# Fitting a minibinder to YvbK

The starting design is a 64-residue minibinder that rests its second and third helices against YvbK, a putative N-acetyltransferase from Gammaproteobacteria.

Target sequence: MTKDALVVEKVSVSSLPRHLLLQADPEEAFIEVYPDDGIGLSARLDGEIVGACVLGGSRHHGELELLNIAVMPALQKRGVGTCLLETAINTAREHSYQHLVLGTGTFGYQLSFYQRHGFRVIEVQRDYFTQHYARPLFENGIQHRDRLWLAFDLSTMLGK

Starting binder: MFPLDAPWARRPRVRRLWRELARRMRGLSPRRRRHYRRILRRVLRRGDPDRVERVLRAILARLQ

Structure prediction before any mutation:
Amino acid sequence: MTKDALVVEKVSVSSLPRHLLLQADPEEAFIEVYPDDGIGLSARLDGEIVGACVLGGSRHHGELELLNIAVMPALQKRGVGTCLLETAINTAREHSYQHLVLGTGTFGYQLSFYQRHGFRVIEVQRDYFTQHYARPLFENGIQHRDRLWLAFDLSTMLGK
Amino acid sequence: MFPLDAPWARRPRVRRLWRELARRMRGLSPRRRRHYRRILRRVLRRGDPDRVERVLRAILARLQ
């Protein structure tokens, strides 16, 4: 029903609404440094942007990084995030990347979301949020400190 | 390039971040180096010292 009306399209990163990207990552400076040659994804429902995703080059050759994924709060858990993530995986496959990678906190809904879609933890980046964010980040009274680095392996899913 | 006459360049933390970034940028591909130099030029022309500091930190985090 709503999935049939939902359209995900590739757009320029600069065209994505800043306020939506800030919902997923409150540090404005990270948004300002997204790659010029990155790929934006917009999710629209009845012509209105309800979600966004930013993809760009990562630290290693063969990796595409998911830098931001955000869904309007009123539409969360309605399949928009899944459509964006699946499109990001397909985009990485189309460009022959070996991995789609991302960082997320050590607790919260986002970790489960990525793991259900086949992402696996491959690294712990200790003190990432305390070292690289201007202000402490809290969720449910707990301060985010360490970042988990996750990967989706595209090298084993050739054609499937 | 260190813009020595800018107000934000007087902050010791900003200067330390600049030096560290310059070191790390020497190891980048020409394409990635151009990307970050473009961001820095944009931010430095209009940026207040707090914003400049935050952008420098964000770039360094991306280079880890």

Binder helix 2 lies along the target's E32 to D37, while helix 3 sits against target A29, F30, V33, Y128 and H132. Every structure and binding effect here is computed, so however believable, none has been measured.

Each round edits the template, meaning the best design so far. Edits always name binder residues.

## Round 1: R38L+R42Y+I59M

In the template, R38 forms a salt bridge with target D36, R42 hydrogen-bonds to the backbone of target E32, and I59 rests on target V33. What does a more hydrophobic trio do?

Prediction: The variant ranks far worse, and its position on the target is uncertain. Removing two positive charges beside acidic residues may be responsible, though methionine could contribute.

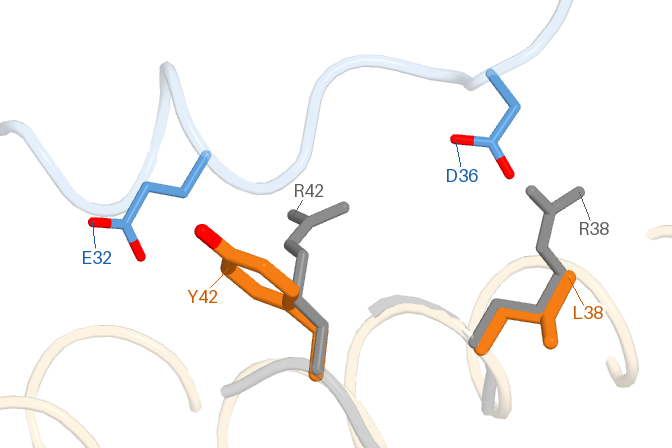
R38L+R42Y near target E32 and D36, overlaid on the template's pose, with old side chains gray, new ones orange and target residues blue. Only one of the repeated predictions is pictured each time, with dashes for its possible hydrogen bonds; the description keeps to bonds found in a majority of the models.

## Round 2: R42Y+A58Y

R42 again gives up its place by target E32, and A58 nestles against target A29, F30 and V33. How do two tyrosines fare?

Prediction: Predicted binding is much weaker, with no reliable placement. A ring may be too large for the space alanine fills.

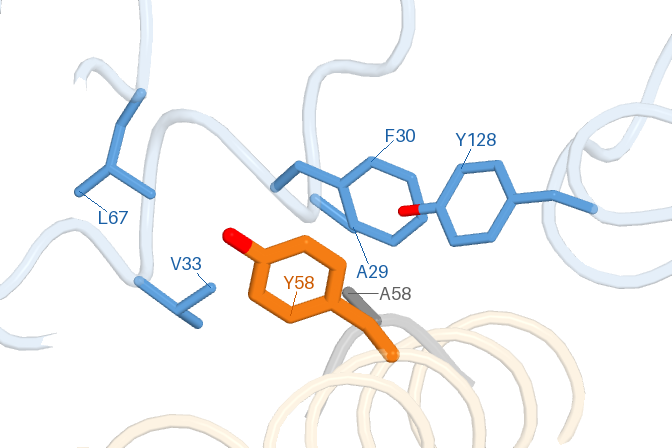
A58Y among target A29, F30 and V33.

## Round 3: R38M+A58N+Q64M

R38 pairs with target D36, A58 sits on the hydrophobic patch, and terminal Q64 hydrogen-bonds to target R59 and H132. What follows from replacing all three?

Prediction: This is a far poorer predicted binder, lacking a dependable pose. Asparagine may crowd the patch, while neither methionine can replace the polar side-chain contacts.

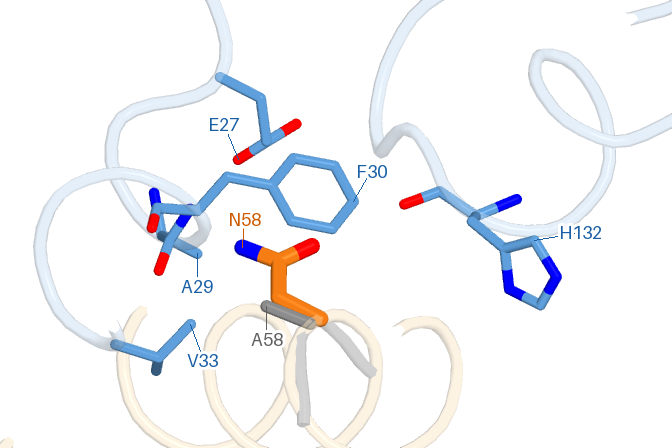
A58N near target A29, F30 and V33, overlaid on the template's pose.

## Round 4: A61G+L63V

A61 lies against target F30, Y128 and H132, while L63 makes no lasting contact. What happens when both shrink?

Prediction: Predicted affinity is far higher, and this becomes the template. The backbone of G61 hydrogen-bonds to target Y128 and H132, and that of V63 to target R59. Binder R57 gains hydrogen bonds to target Q131 and H132, and binder R32 to target S58.

Losing a methyl group probably lets the helix end settle closer, although the two edits are not separated. Binder A58 loses touch with target V33, and binder R62 loses its salt bridge to target E65.

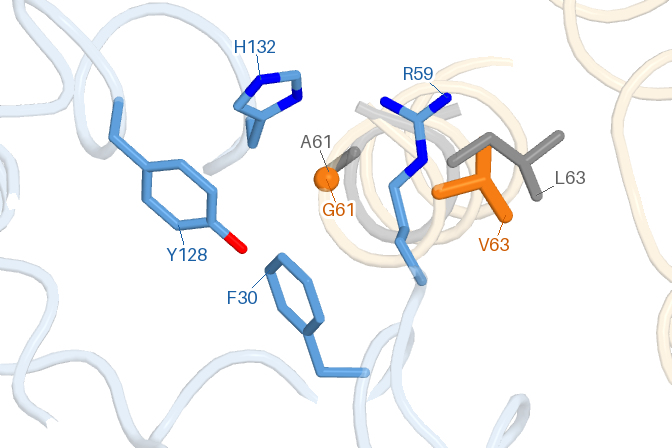
A61G+L63V with target F30, R59, Y128 and H132.

## Round 5: I59M+V63A

I59 contacts target V33, and V63 bonds through its backbone to target R59. Does it matter that both new side chains are unbranched?

Prediction: The pair is expected to reduce affinity sharply, and no trustworthy pose emerges. Alanine could still make the backbone bond, so suspicion falls on flexible methionine, also present in round 1, without proving it responsible.

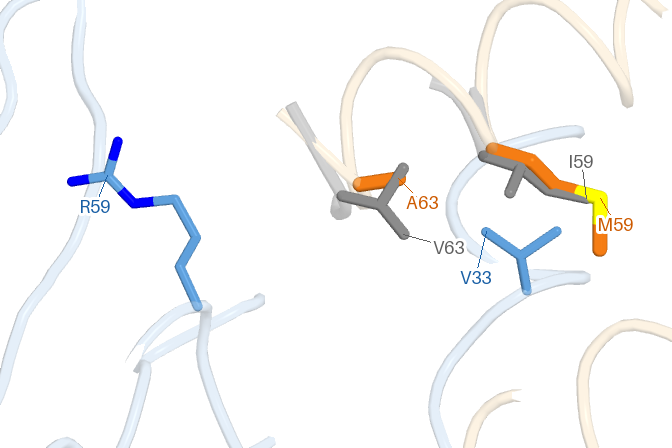
I59M+V63A with target V33 and R59.

## Round 6: L60F+Q64K

L60 only grazes target H132, and the backbone of Q64 bonds to target R59. How does the helix end take a ring and a positive charge?

Prediction: It ranks much worse. The binder shifts, neither new residue holds a contact, and binder R31 loses its salt bridge to target D37. Lysine may be repelled by target R59, or phenylalanine may disturb the helix's seating.

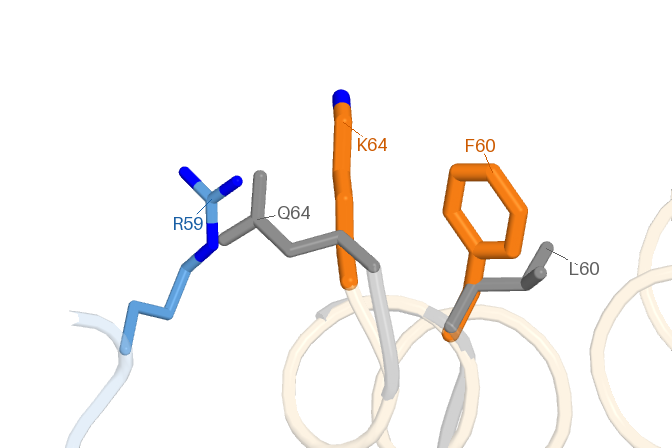
L60F+Q64K near target R59, with the template overlaid on the new pose.

## Round 7: R54Q+R62A

R54 leans on target A134, and R62 on target F30 and L67. What is the effect of shorter, neutral replacements?

Prediction: Predicted binding is far weaker, and the binder cannot be placed reliably. Arginine offers a long packing surface as well as charge, and both may matter here.

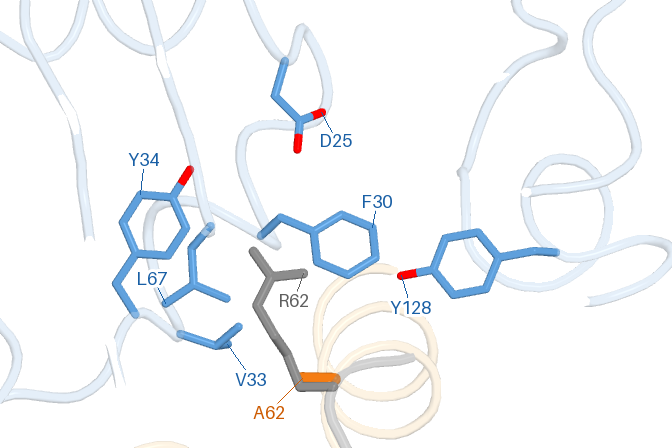
R62A with target F30, V33 and L67.

## Round 8: A58F+L60N

A58 now touches target A29 and F30, while L60 skims target H132. What comes of a ring at the first and an amide at the second?

Prediction: The design ranks far below the template, with its docking unresolved. Crowding at 58 is again plausible, and asparagine may also destabilize the helix.

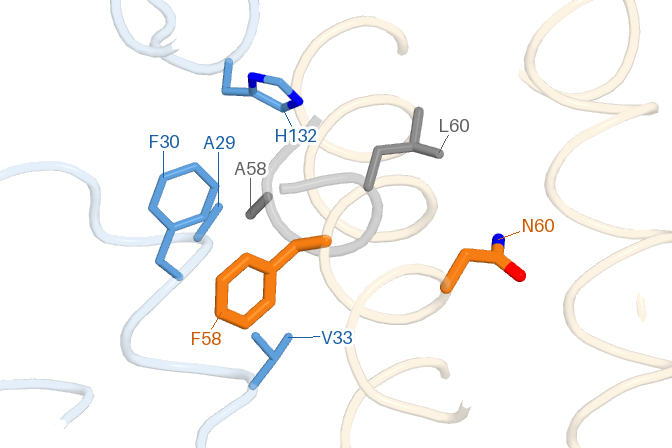
A58F+L60N with target A29, F30, V33 and H132.

## Round 9: A58I+Q64I

These edits place isoleucine against target A29 and F30, and where Q64 bonds to target R59. How does branched hydrophobic bulk fare?

Prediction: Predicted affinity is much lower. I58 keeps both neighbors and I64 rests on target R59, but the binder moves and its R57 loses the hydrogen bonds to target Q131 and H132. Extra bulk may lever the helix out of place.

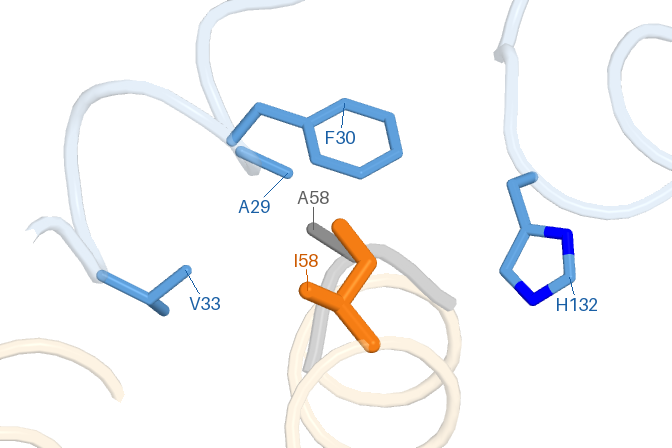
A58I with target A29, F30, V33 and H132.

## Round 10: R11I+R32E+R46E

R32 hydrogen-bonds to the backbone of target S58, whereas R11 and R46 have no regular target partner. What does a large drop in positive charge do?

Prediction: The edits are expected to enhance affinity and are carried forward. Binder E32 just brushes target R59, while I11 and E46 stay out of contact. Binder R31 and H35 gain contacts with target D36, though H35 loses a hydrogen bond to target V33. Glutamate may suit the nearby target arginine, or the trio may ease repulsion within this arginine-rich binder.

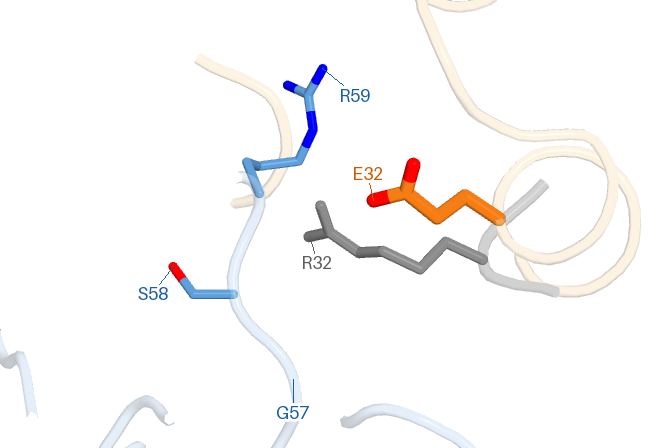
R32E near target G57, S58 and R59.

## Round 11: E32D+I59V

Binder E32 lightly touches target R59, and I59 meets target V33. What if each loses one carbon?

Prediction: This is a poorer predicted binder. V59 still meets target V33, but D32 holds no contact, and binder R31 and H35 lose target D36. Reach may matter at either edited position.

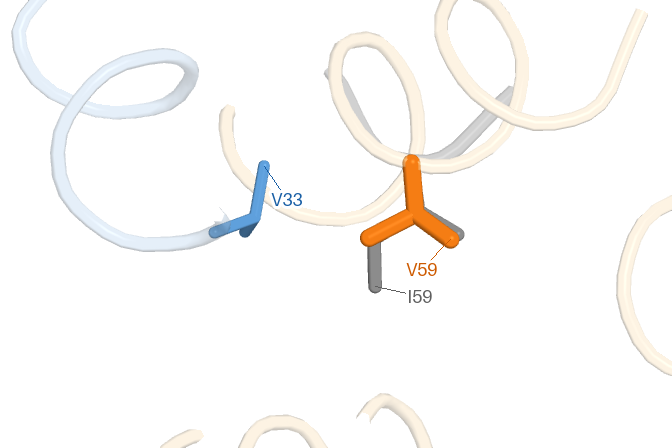
I59V beside target V33.

## Round 12: R57H+G61S+V63E

R57 bonds to target Q131 and H132 and lies on target A134. The backbone of G61 bonds to target Y128 and H132, and that of V63 to target R59. How does this network respond to three polar replacements?

Prediction: The variant ranks far worse, without a credible pose. Histidine probably lacks arginine's reach, and serine may obstruct the close approach.

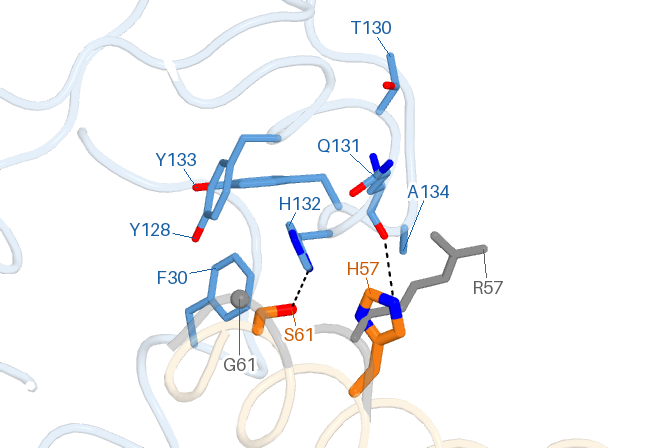
R57H+G61S with target Y128, Q131, H132 and A134.

## Round 13: R38K+G61A

R38 now has only marginal contact with target D36, and G61 bonds to target Y128 and H132. What do two conservative edits change?

Prediction: Predicted binding is weaker. K38 finds no partner, and A61 lies against target F30, Y128 and H132 instead of making backbone bonds. Binder R57 also loses its bond to target H132. This partial reversal of round 4 suggests that the methyl group acts as a spacer.

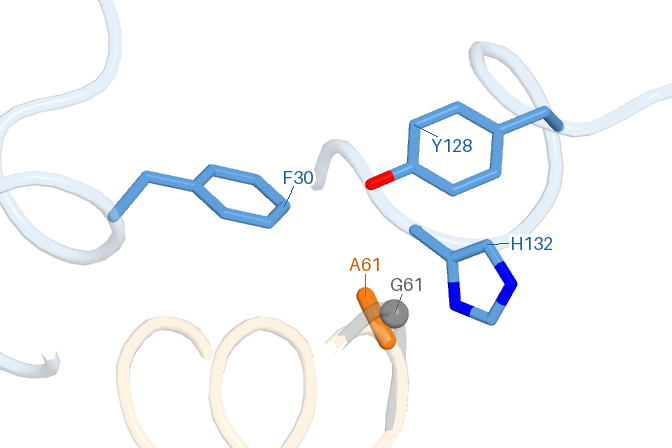
G61A with target F30, Y128 and H132.

## Round 14: A6E+R24E

Neither A6, in a loop, nor R24, in helix 1, keeps contact with the target. Can glutamates there make a difference?

Prediction: The design ranks better and becomes the template. Neither glutamate engages the target, while binder A58 regains target V33 and binder R62 leaves target L67. The contacts do not explain the gain, but improved charge balance might.

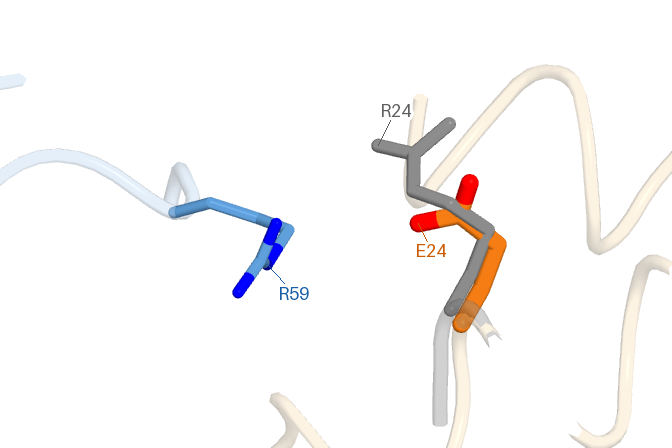
R24E shown with target R59.

## Round 15: R42H+R54K+R62H

R42 grazes target E32. R54 pairs with target E27 and rests on target A134, near the like-charged target R135. R62 touches target P35 and pairs with target E65. How do other basic residues compare?

Prediction: Predicted affinity is far lower, and the binding position is unclear. Histidine is short and mostly neutral, and lysine offers fewer hydrogen bonds, so both salt bridges may suffer.

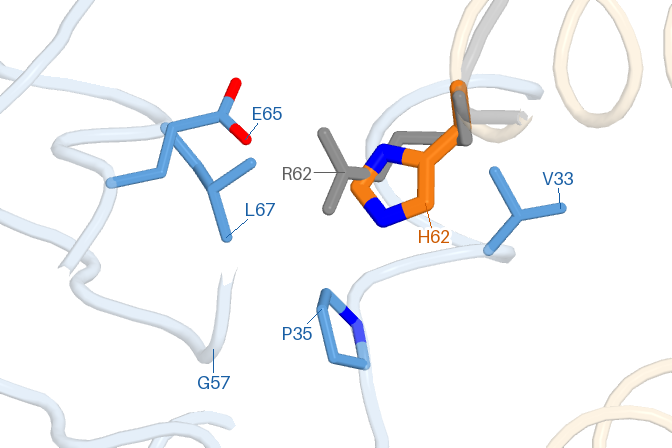
R62H near target P35, E65 and L67, overlaid on the template's pose.

## Round 16: R57Q+G61L

R57 and G61 together hydrogen-bond to target Y128, Q131 and H132. What happens with glutamine and leucine in their places?

Prediction: The pair is expected to reduce affinity. Q57 loses contact, and L61 rests on target F30 and H132 without the backbone bonds. Binder R42 gains a salt bridge to target E32, but apparently this cannot compensate. As with alanine and serine, a side chain at 61 seems to get in the way.

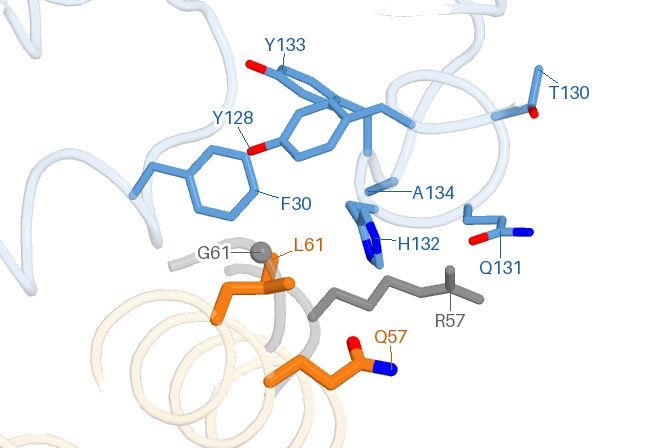
R57Q+G61L with target F30, Y128, Q131 and H132.

## The final design

The best design comes from round 14 and carries A6E+R11I+R24E+R32E+R46E+A61G+L63V. It ranks far better than the start, and its interface is predicted with confidence.

Final binder: MFPLDEPWARIPRVRRLWRELAREMRGLSPRERRHYRRILRRVLREGDPDRVERVLRAILGRVQ

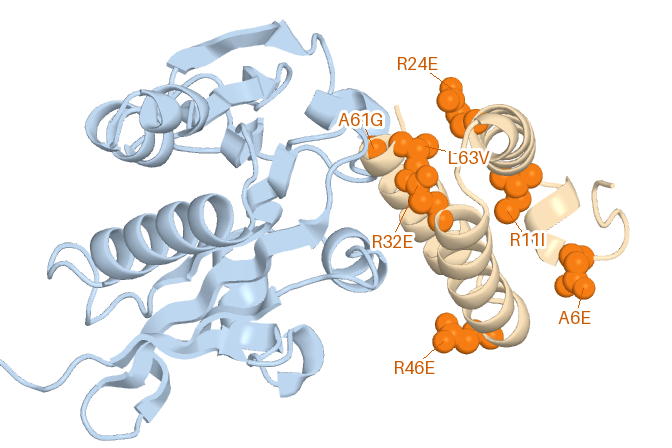
The whole final complex, target pale blue and binder pale orange, with side chains that differ from the start as orange spheres.

## What this target wants

Because edits came in groups, preferences at single positions remain inferences. The predictions favor a closely seated helix 3, with binder A58 on target A29, F30 and V33, binder I59 on target V33, and binder G61 offering its backbone to target Y128 and H132.

Around this center they favor long, positive side chains. Binder R57 holds target Q131 and H132, and binder R31, R51, R54 and R62 pair with target D36, E32, E27 and E65, respectively. Binder H35 and I39 cover target V33 to D36. Binder E32 supplies the opposite charge for target R59, with which it finally forms a salt bridge.

Away from the interface, the predictions favor fewer arginines and more glutamates. They disfavor anything larger than alanine at binder position 58, any side chain at 61, and shorter or neutral substitutes for the arginines at 54, 57 and 62.